Designing a minibinder against the PGDYG protein from Burkholderiales

Target sequence: MSDELSMPDLARNPDACRVMKRPVPVAVRFADSDGTCETLEGPVRFRAGDAIVTGTLNEQWPVARDRFDETYERVTEGIYRKRPVVAYALRLKSPVSVRVGAQRDVLEGQPGDWLIQYDEGEYGVVDPEVFARVYKRADEPGEPDAAAK

Starting binder sequence: MIRELKWFRKDGILYIRVIDDKNRVYELKFTKEEVRRLREFGEYEALKQEIHRRFKKEGFNPFDTLFN

A model of the two together, with the target as the first chain:
């Protein structure tokens, strides 16, 4: 039996679970002018008003202002976190190949890897160690209301 | 103890360099594809975890620099 998948719909797979990335607070400033940000991936241009996010290596990356307003929430002055986005994750029990899109783009996973569907047509294969540190179950029980006091 | 941890890019390669309090220098290289694979939704947390893992294998413990 072949373990090949084509554009799988994990939201309808009973073995998949709902996950989200763990929220991470980040420092944010808003750009006063257009410019270029040196990121871990290389230079990225930004416009005045865009958010410049800073991580713990002092690495920076820009986020377009309208996208930032849609995807981040304020924790306190100058500190934001990404709003949680639910994805579907399926732990692989055997080697698989996953066809994504029309152009023979193929993701390969090994037993123990997680196949994640972020959106229609958007997939990733994440090794189990990264998954354990970066993701959590989206349906984990909520914390007790004691923190509000 | 890590005295300095820096990153820079050269010819499309990401370098992570550490200098400890005994002036030992070690350097990791990440290709563009490795950085892309370890960056999801604009976040570098997985990359930092891999940097931590690789330096620890070489006898460095950059945890406080990476995650504080």
């Amino acid at each position: 039996m072949s373990d090949e998948l084509s554009m799988p719909d994990l939201a309808r797979n009973p073995d998949a679970c709902r996950v989200m990335k763990r929220p991470v607070p980040v420092a944010v400033r808003f750009a006063d002018s257009d410019g270029t940000c040196e990121t871990l991936e290389g230079p990225v241009r930004f416009r005045a008003g865009d958010a410049i996010v800073t991580g713990t290596l002092n690495e920076q990356w820009p986020v377009a202002r309208d996208r930032f307003d849609e995807t981040y929430e304020r924790v306190t002055e100058g500190i934001y976190r990404k709003r949680p986005v639910v994805a579907y994750a399926l732990r692989l029990k055997s080697p698989v190949s996953v066809r994504v899109g029309a152009q023979r783009d193929v993701l390969e996973g090994q037993p123990g890897d997680w196949l994640i569907q972020y959106d229609e047509g958007e997939y990733g294969v994440v090794d189990p160690e990264v998954f354990a540190r970066v993701y959590k179950r989206a349906d984990e029980p909520g914390e007790p209301d004691a923190a509000a006091k | 103890m890590i005295r300095e941890l820096k990153w820079f890019r050269k010819d499309g390669i990401l370098y992570i360099r550490v200098i400890d309090d005994k002036n030992r220098v070690y350097e990791l290289k990440f290709t563009k594809e490795e950085v892309r694979r370890l960056r999801e939704f604009g976040e570098y947390e997985a990359l930092k975890q891999e940097i931590h893992r690789r330096f620890k294998k070489e006898g460095f413990n950059p945890f406080d620099t990476l995650f504080n």

All structures and effects described here are computed rather than measured by experiment.

Is a variant carrying L14W and E43Y expected to keep, gain or lose binding to the target? It is likely to lose a great deal. In the template, meaning the best binder so far, strand residue L14 rests against target L40, while loop residue E43 grazes target K21 and K82. The variant cannot be placed reliably on the target. Either larger ring might be to blame, and neither mutation is kept.

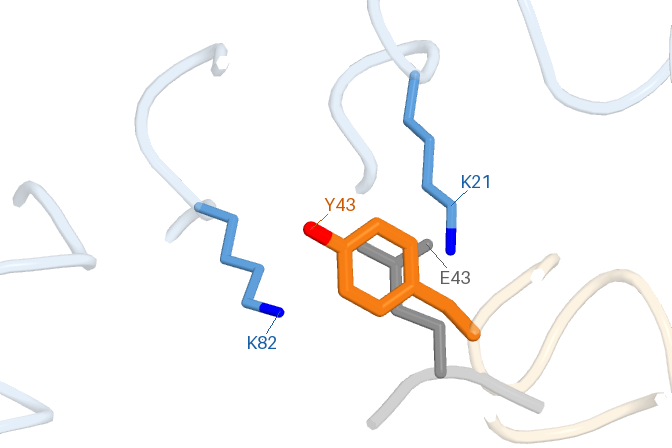
E43Y near target K21 and K82, with the variant laid onto the template's pose, the old side chain gray, the new one orange and target residues blue. Throughout, dashed lines are the polar contacts of just the one model drawn; the text goes by what most predictions agree on, which may be fewer bonds.

Consider K48F. Does it raise, lower or preserve predicted binding? It lowers it. K48, in the binder's second helix, hydrogen-bonds to target T56, lies against L57 and forms a salt bridge with E59. Phenylalanine can supply neither polar interaction, which may be why no convincing pose emerges. The lysine stays.

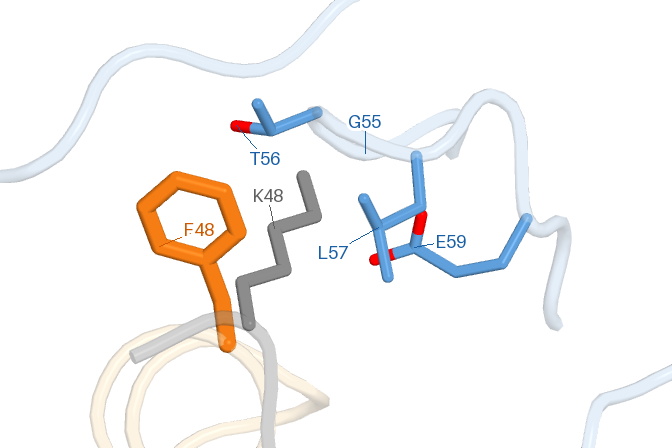
K48F beside target G55, T56, L57 and E59.

Suppose only variants that improve binding are worth making. Does F41K qualify? It does, with a large predicted gain. The binder's loop residue F41 packs against target Y118 and makes a backbone hydrogen bond to K82. Lysine instead forms a salt bridge with target E122. Binder G42 loses its backbone bond to target W61, but binder E45 and Q49 gain hydrogen bonds to target Y135 and the D127 backbone. The charge pair probably helps seat the second helix. This variant becomes the template.

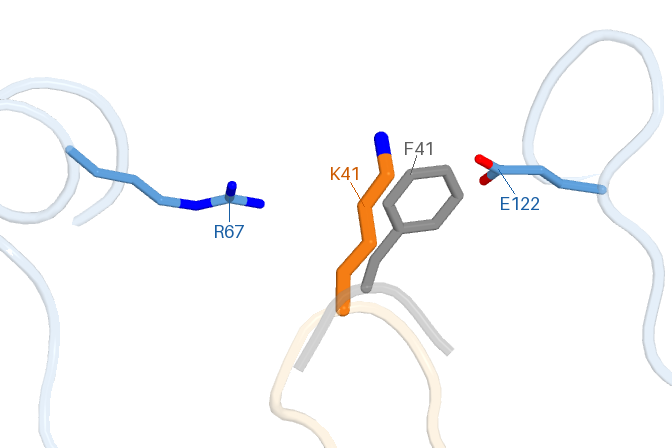
F41K with target R67 and E122, the old binder laid onto the new pose.

Is predicted binding preserved, improved or reduced when K48F is made on this new template? It is sharply reduced. Phenylalanine still touches target L57 but gives up the bonds to T56 and E59. Binder W7 also loses a hydrogen bond to the target's L57 backbone, and binder R9 leaves target E41 and G42. Nonpolar contact alone seems a poor substitute here, so the template stands.

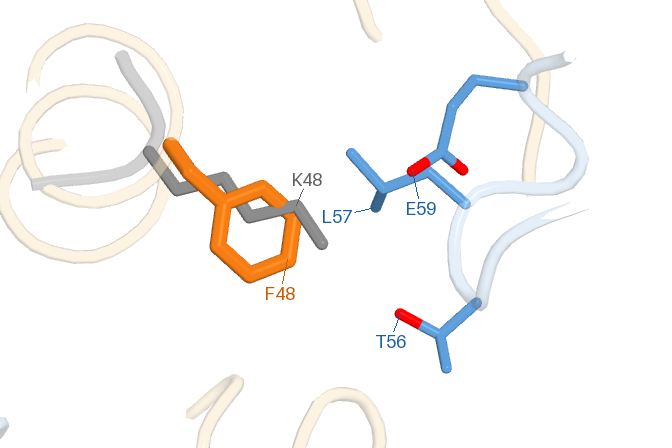
K48F beside target T56, L57 and E59.

Should we expect E43R to keep, gain or lose binding? It is likely to lose binding. In the current template, binder E43 forms salt bridges with target K21 and K82. Arginine, which those lysines would repel, instead reaches target D113, V125 and the E108 backbone as the binder shifts position. The new contacts apparently do not make up for the old, and the mutation is dropped.

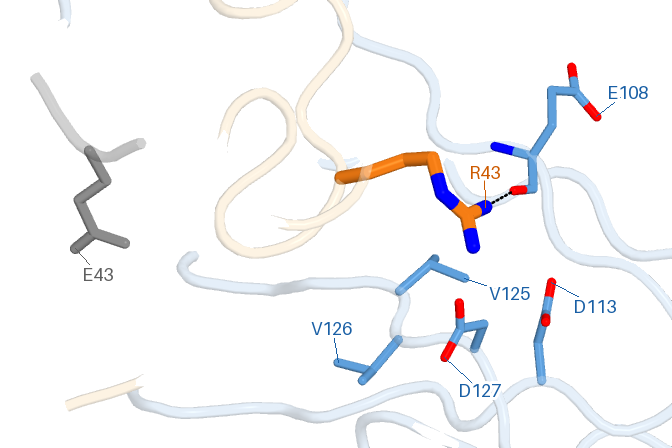
E43R with target E108, D113, V125, V126 and D127, the old binder laid onto the new pose.

Now take E43D. Does it raise, lower or preserve predicted binding? It lowers it. Aspartate keeps the charge but is one carbon shorter, and it pairs only with target K82. Binder E45 and Q49 also lose their polar links to the target. Reach seems to matter as well as charge, so glutamate stays.

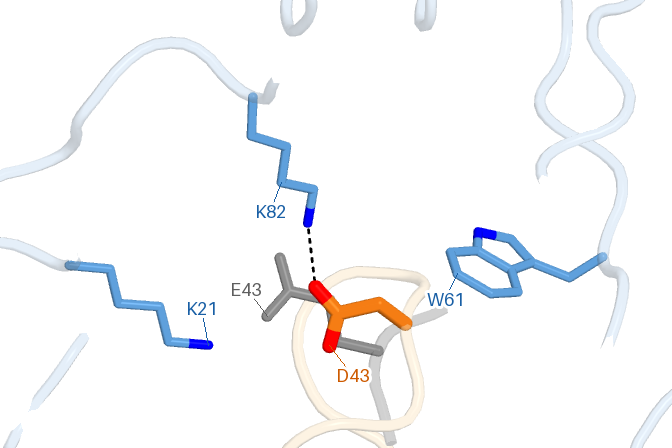
E43D near target K21, W61 and K82.

If improvement is the requirement, does R39E with D64E qualify? It does not, as predicted binding falls steeply. Both sit in binder loops, where R39 forms a salt bridge with target E41 and D64 forms one with target R133. The variant finds no dependable pose. Placing an acid opposite E41 is the more obvious suspect, but the two effects cannot be separated. Both are discarded.

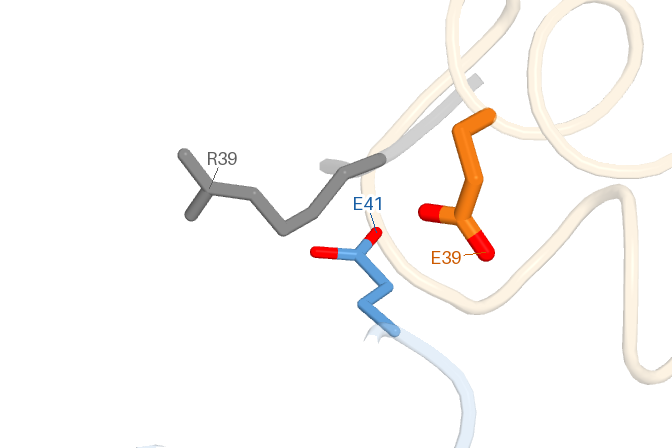
R39E beside target E41.

Following R9K and F63Y together, is predicted binding preserved, improved or reduced? It is greatly reduced. R9, on the binder's first strand, hydrogen-bonds to the target's L40 backbone and lies along E41 and G42. Binder loop residue F63 packs against E129, V130 and R133 in a target helix. Lysine lacks arginine's flat, branched tip and tyrosine adds a hydroxyl, and either could explain why the variant's placement is uncertain. The template is unchanged.

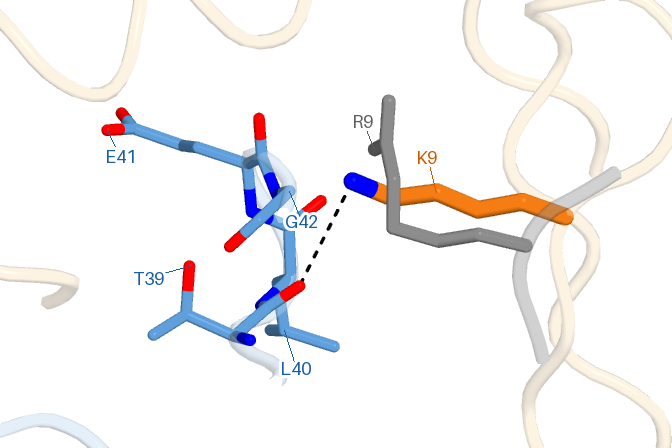
R9K beside target T39, L40, E41 and G42.

Is K48R combined with F63W expected to keep, gain or lose binding? It is likely to lose a lot. Arginine keeps the bonds to target T56 and E59 but not the packing on L57. Tryptophan keeps phenylalanine's partners and adds a hydrogen bond to target E129. Farther away, binder W7 and R9 lose some contacts and form others. The local contacts do little to explain so large a loss, and neither mutation is retained.

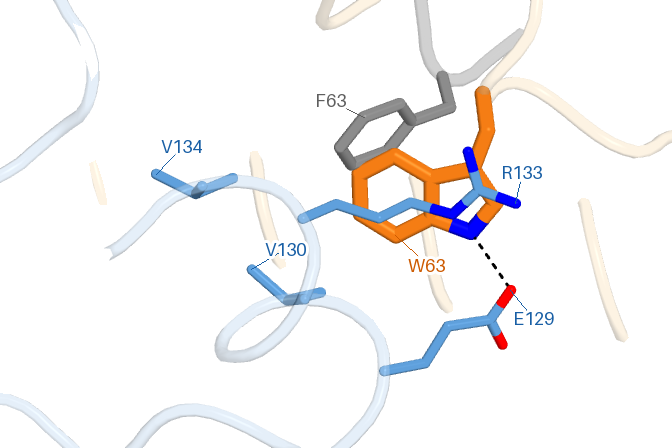
F63W with target E129, V130, R133 and V134, the old binder laid onto the new pose.

Consider H52W with P62V. Does the pair raise, lower or preserve predicted binding? It raises it. H52, in the binder's second helix, only brushes target D127 and E129, whereas the broader tryptophan packs against both and against V130. Binder loop position 62 has no lasting target contact before or after, and binder K48 loses its packing on target L57. The added ring surface is a plausible cause, though valine could act through the loop's shape. Both mutations enter the template.

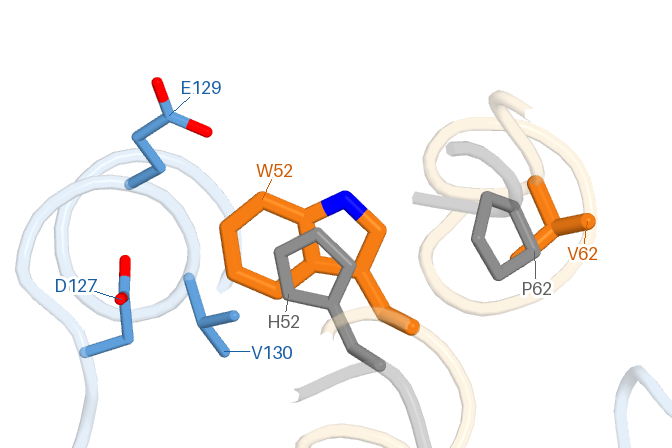
H52W and P62V, with target D127, E129 and V130.

Does L5F qualify as an improvement? It does not, since predicted binding goes down. On the binder's first strand, leucine and phenylalanine both rest against target L57, so the ring finds no new partner. Binder E45 even gains a hydrogen bond to target Y118, leaving the decline unexplained. Leucine stays.

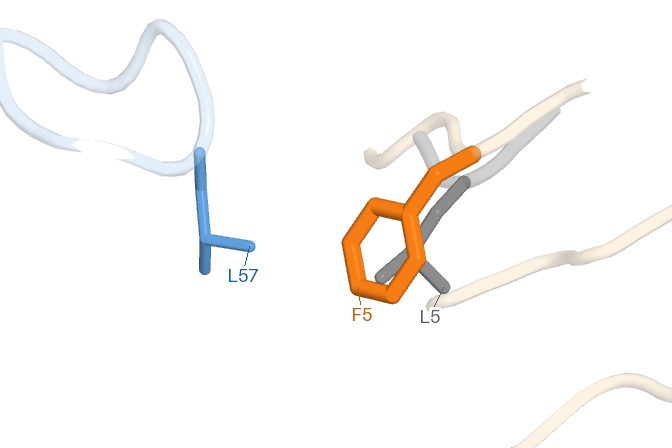
L5F beside target L57.

Is predicted binding preserved, improved or reduced following Y44H? It is reduced. Binder loop residue Y44 packs against target L40, E41, E59 and W61. The smaller, more polar histidine instead touches target Y118 and hydrogen-bonds to E122. Binder L14 loses target L40, and binder E40 ends up near the like-charged target D105. Tyrosine appears to anchor this region and is kept.

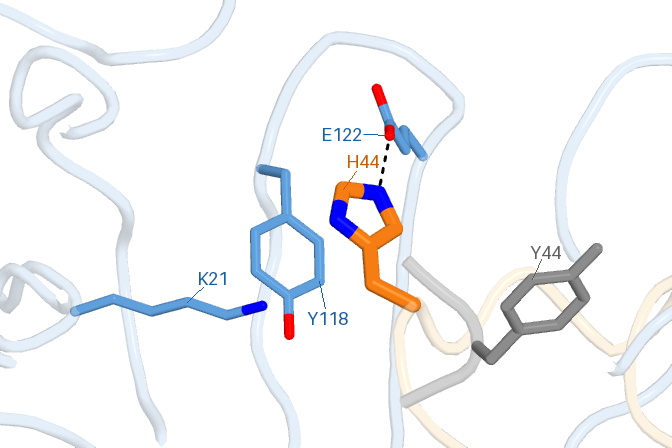
Y44H with target K21, Y118 and E122, the old binder laid onto the new pose.

Would F63K be expected to keep, gain or lose binding? It is likely to lose binding. Lysine still lies against target E129 and R133 but misses V130, and it forms no salt bridge. Binder Y44 and E45 also lose some packing. This part of the target helix seems to suit a nonpolar ring better, so F63 remains.

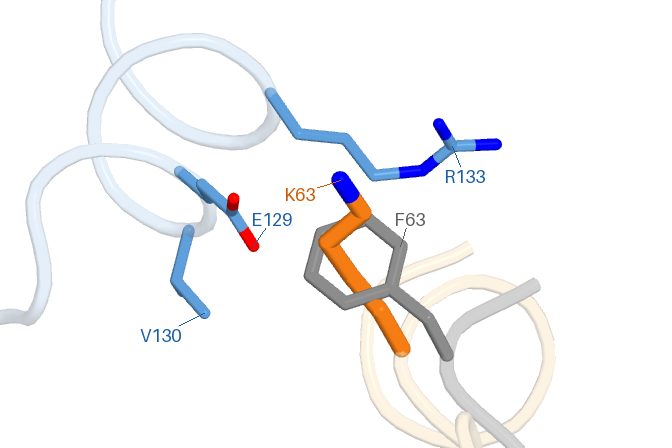
F63K beside target E129, V130 and R133.

Take T65Q. Does it raise, lower or preserve predicted binding? It lowers it markedly. Binder loop residue T65 hardly touches target T56. With glutamine, its backbone hydrogen-bonds to T56, but the binder shifts, and its E43 loses target K21 while its Y44 loses target L40. The new bond seems to come at the expense of more useful contacts, and the variant is set aside.

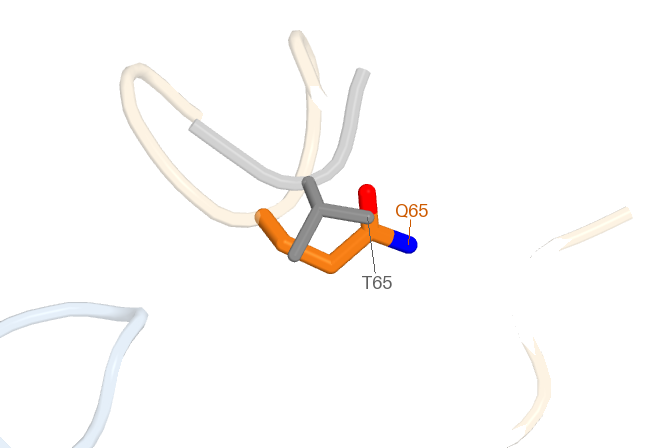
T65Q, with no target residue close enough to be drawn.

Judged on improvement alone, does T65I qualify? It does, as predicted binding goes up. Isoleucine, like threonine, only grazes target T56, so the contacts do not explain the gain. Both residues branch next to the backbone, unlike glutamine, and isoleucine may preserve the loop's shape while adding nonpolar surface. This variant becomes the template.

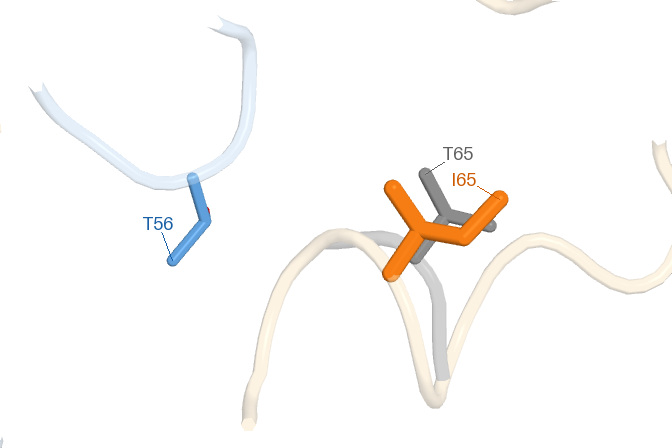
T65I near target T56.

After E45M, is predicted binding preserved, improved or reduced? It is strongly reduced. E45, in the binder's second helix, forms a salt bridge with target K21 and both hydrogen-bonds to and packs against Y135. Uncharged methionine does none of this and merely skims target V126 and V130. Binder R9 and L14 lose packing too. The site appears to need the carboxylate, which stays.

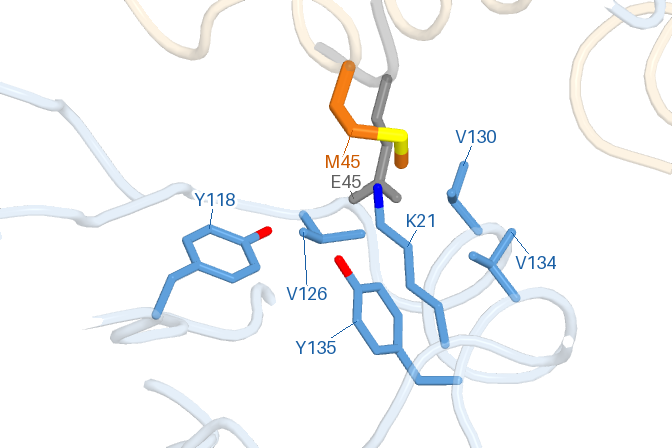
E45M with target K21, Y118, V126, V130, V134 and Y135.

Is F8Y together with K48F expected to keep, gain or lose binding? It is likely to keep about the same binding. Binder strand position 8 makes no steady target contact with either ring. F48 trades lysine's bonds to target T56 and E59 for packing on L57, which K48 no longer provides in this template. The earlier penalty may be offset by F8Y or by the mutations adopted since, but this variant cannot tell us which. The template stands.

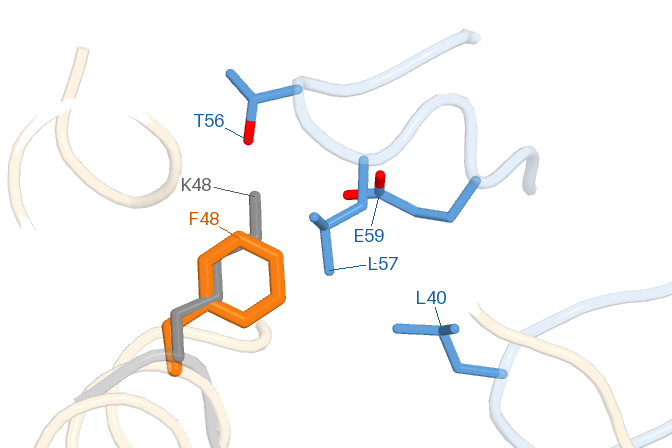
K48F beside target L40, T56, L57 and E59.

The best design overall carries F41K, H52W, P62V and T65I, and is predicted to bind far better than the starting binder, with a confidently modelled interface.

Final binder sequence: MIRELKWFRKDGILYIRVIDDKNRVYELKFTKEEVRRLREKGEYEALKQEIWRRFKKEGFNVFDILFN

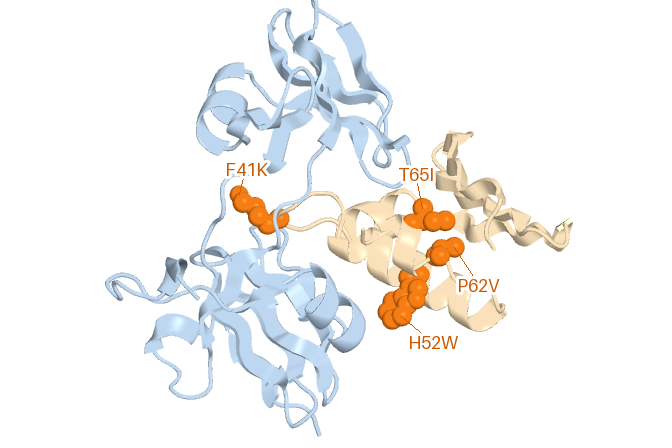
The final complex, with the target pale blue, the binder pale orange and the side chains that differ from the start as orange spheres.

The predictions favor a binder that covers two largely nonpolar areas of the target. Around target L40, L57 and W61, the binder uses L5, W7, L14, Y44, L47 and L66, with tyrosine preferred to histidine at 44 and leucine to phenylalanine at 5. Around target V130, it uses the rings of W52, F63 and F67. Isoleucine is favored at binder position 65, and valine at 62 accompanies W52 without a demonstrated role of its own.

Around these areas, the predictions favor matched charges. Binder K41 meets target E122, binder E45 meets target K21 and Y135, and binder E43 is preferred to aspartate or arginine beside target K82. Binder R39, K48 and D64 pair with target E59's neighborhood and the flanking charges: R39 with E41, K48 with E59 itself, and D64 with R133. Lysine is the safer choice at 48, although phenylalanine is tolerated in one combination. The models argue against removing or reversing these charges, putting lysine in place of F63, and accepting a new hydrogen bond that displaces the rest of the interface.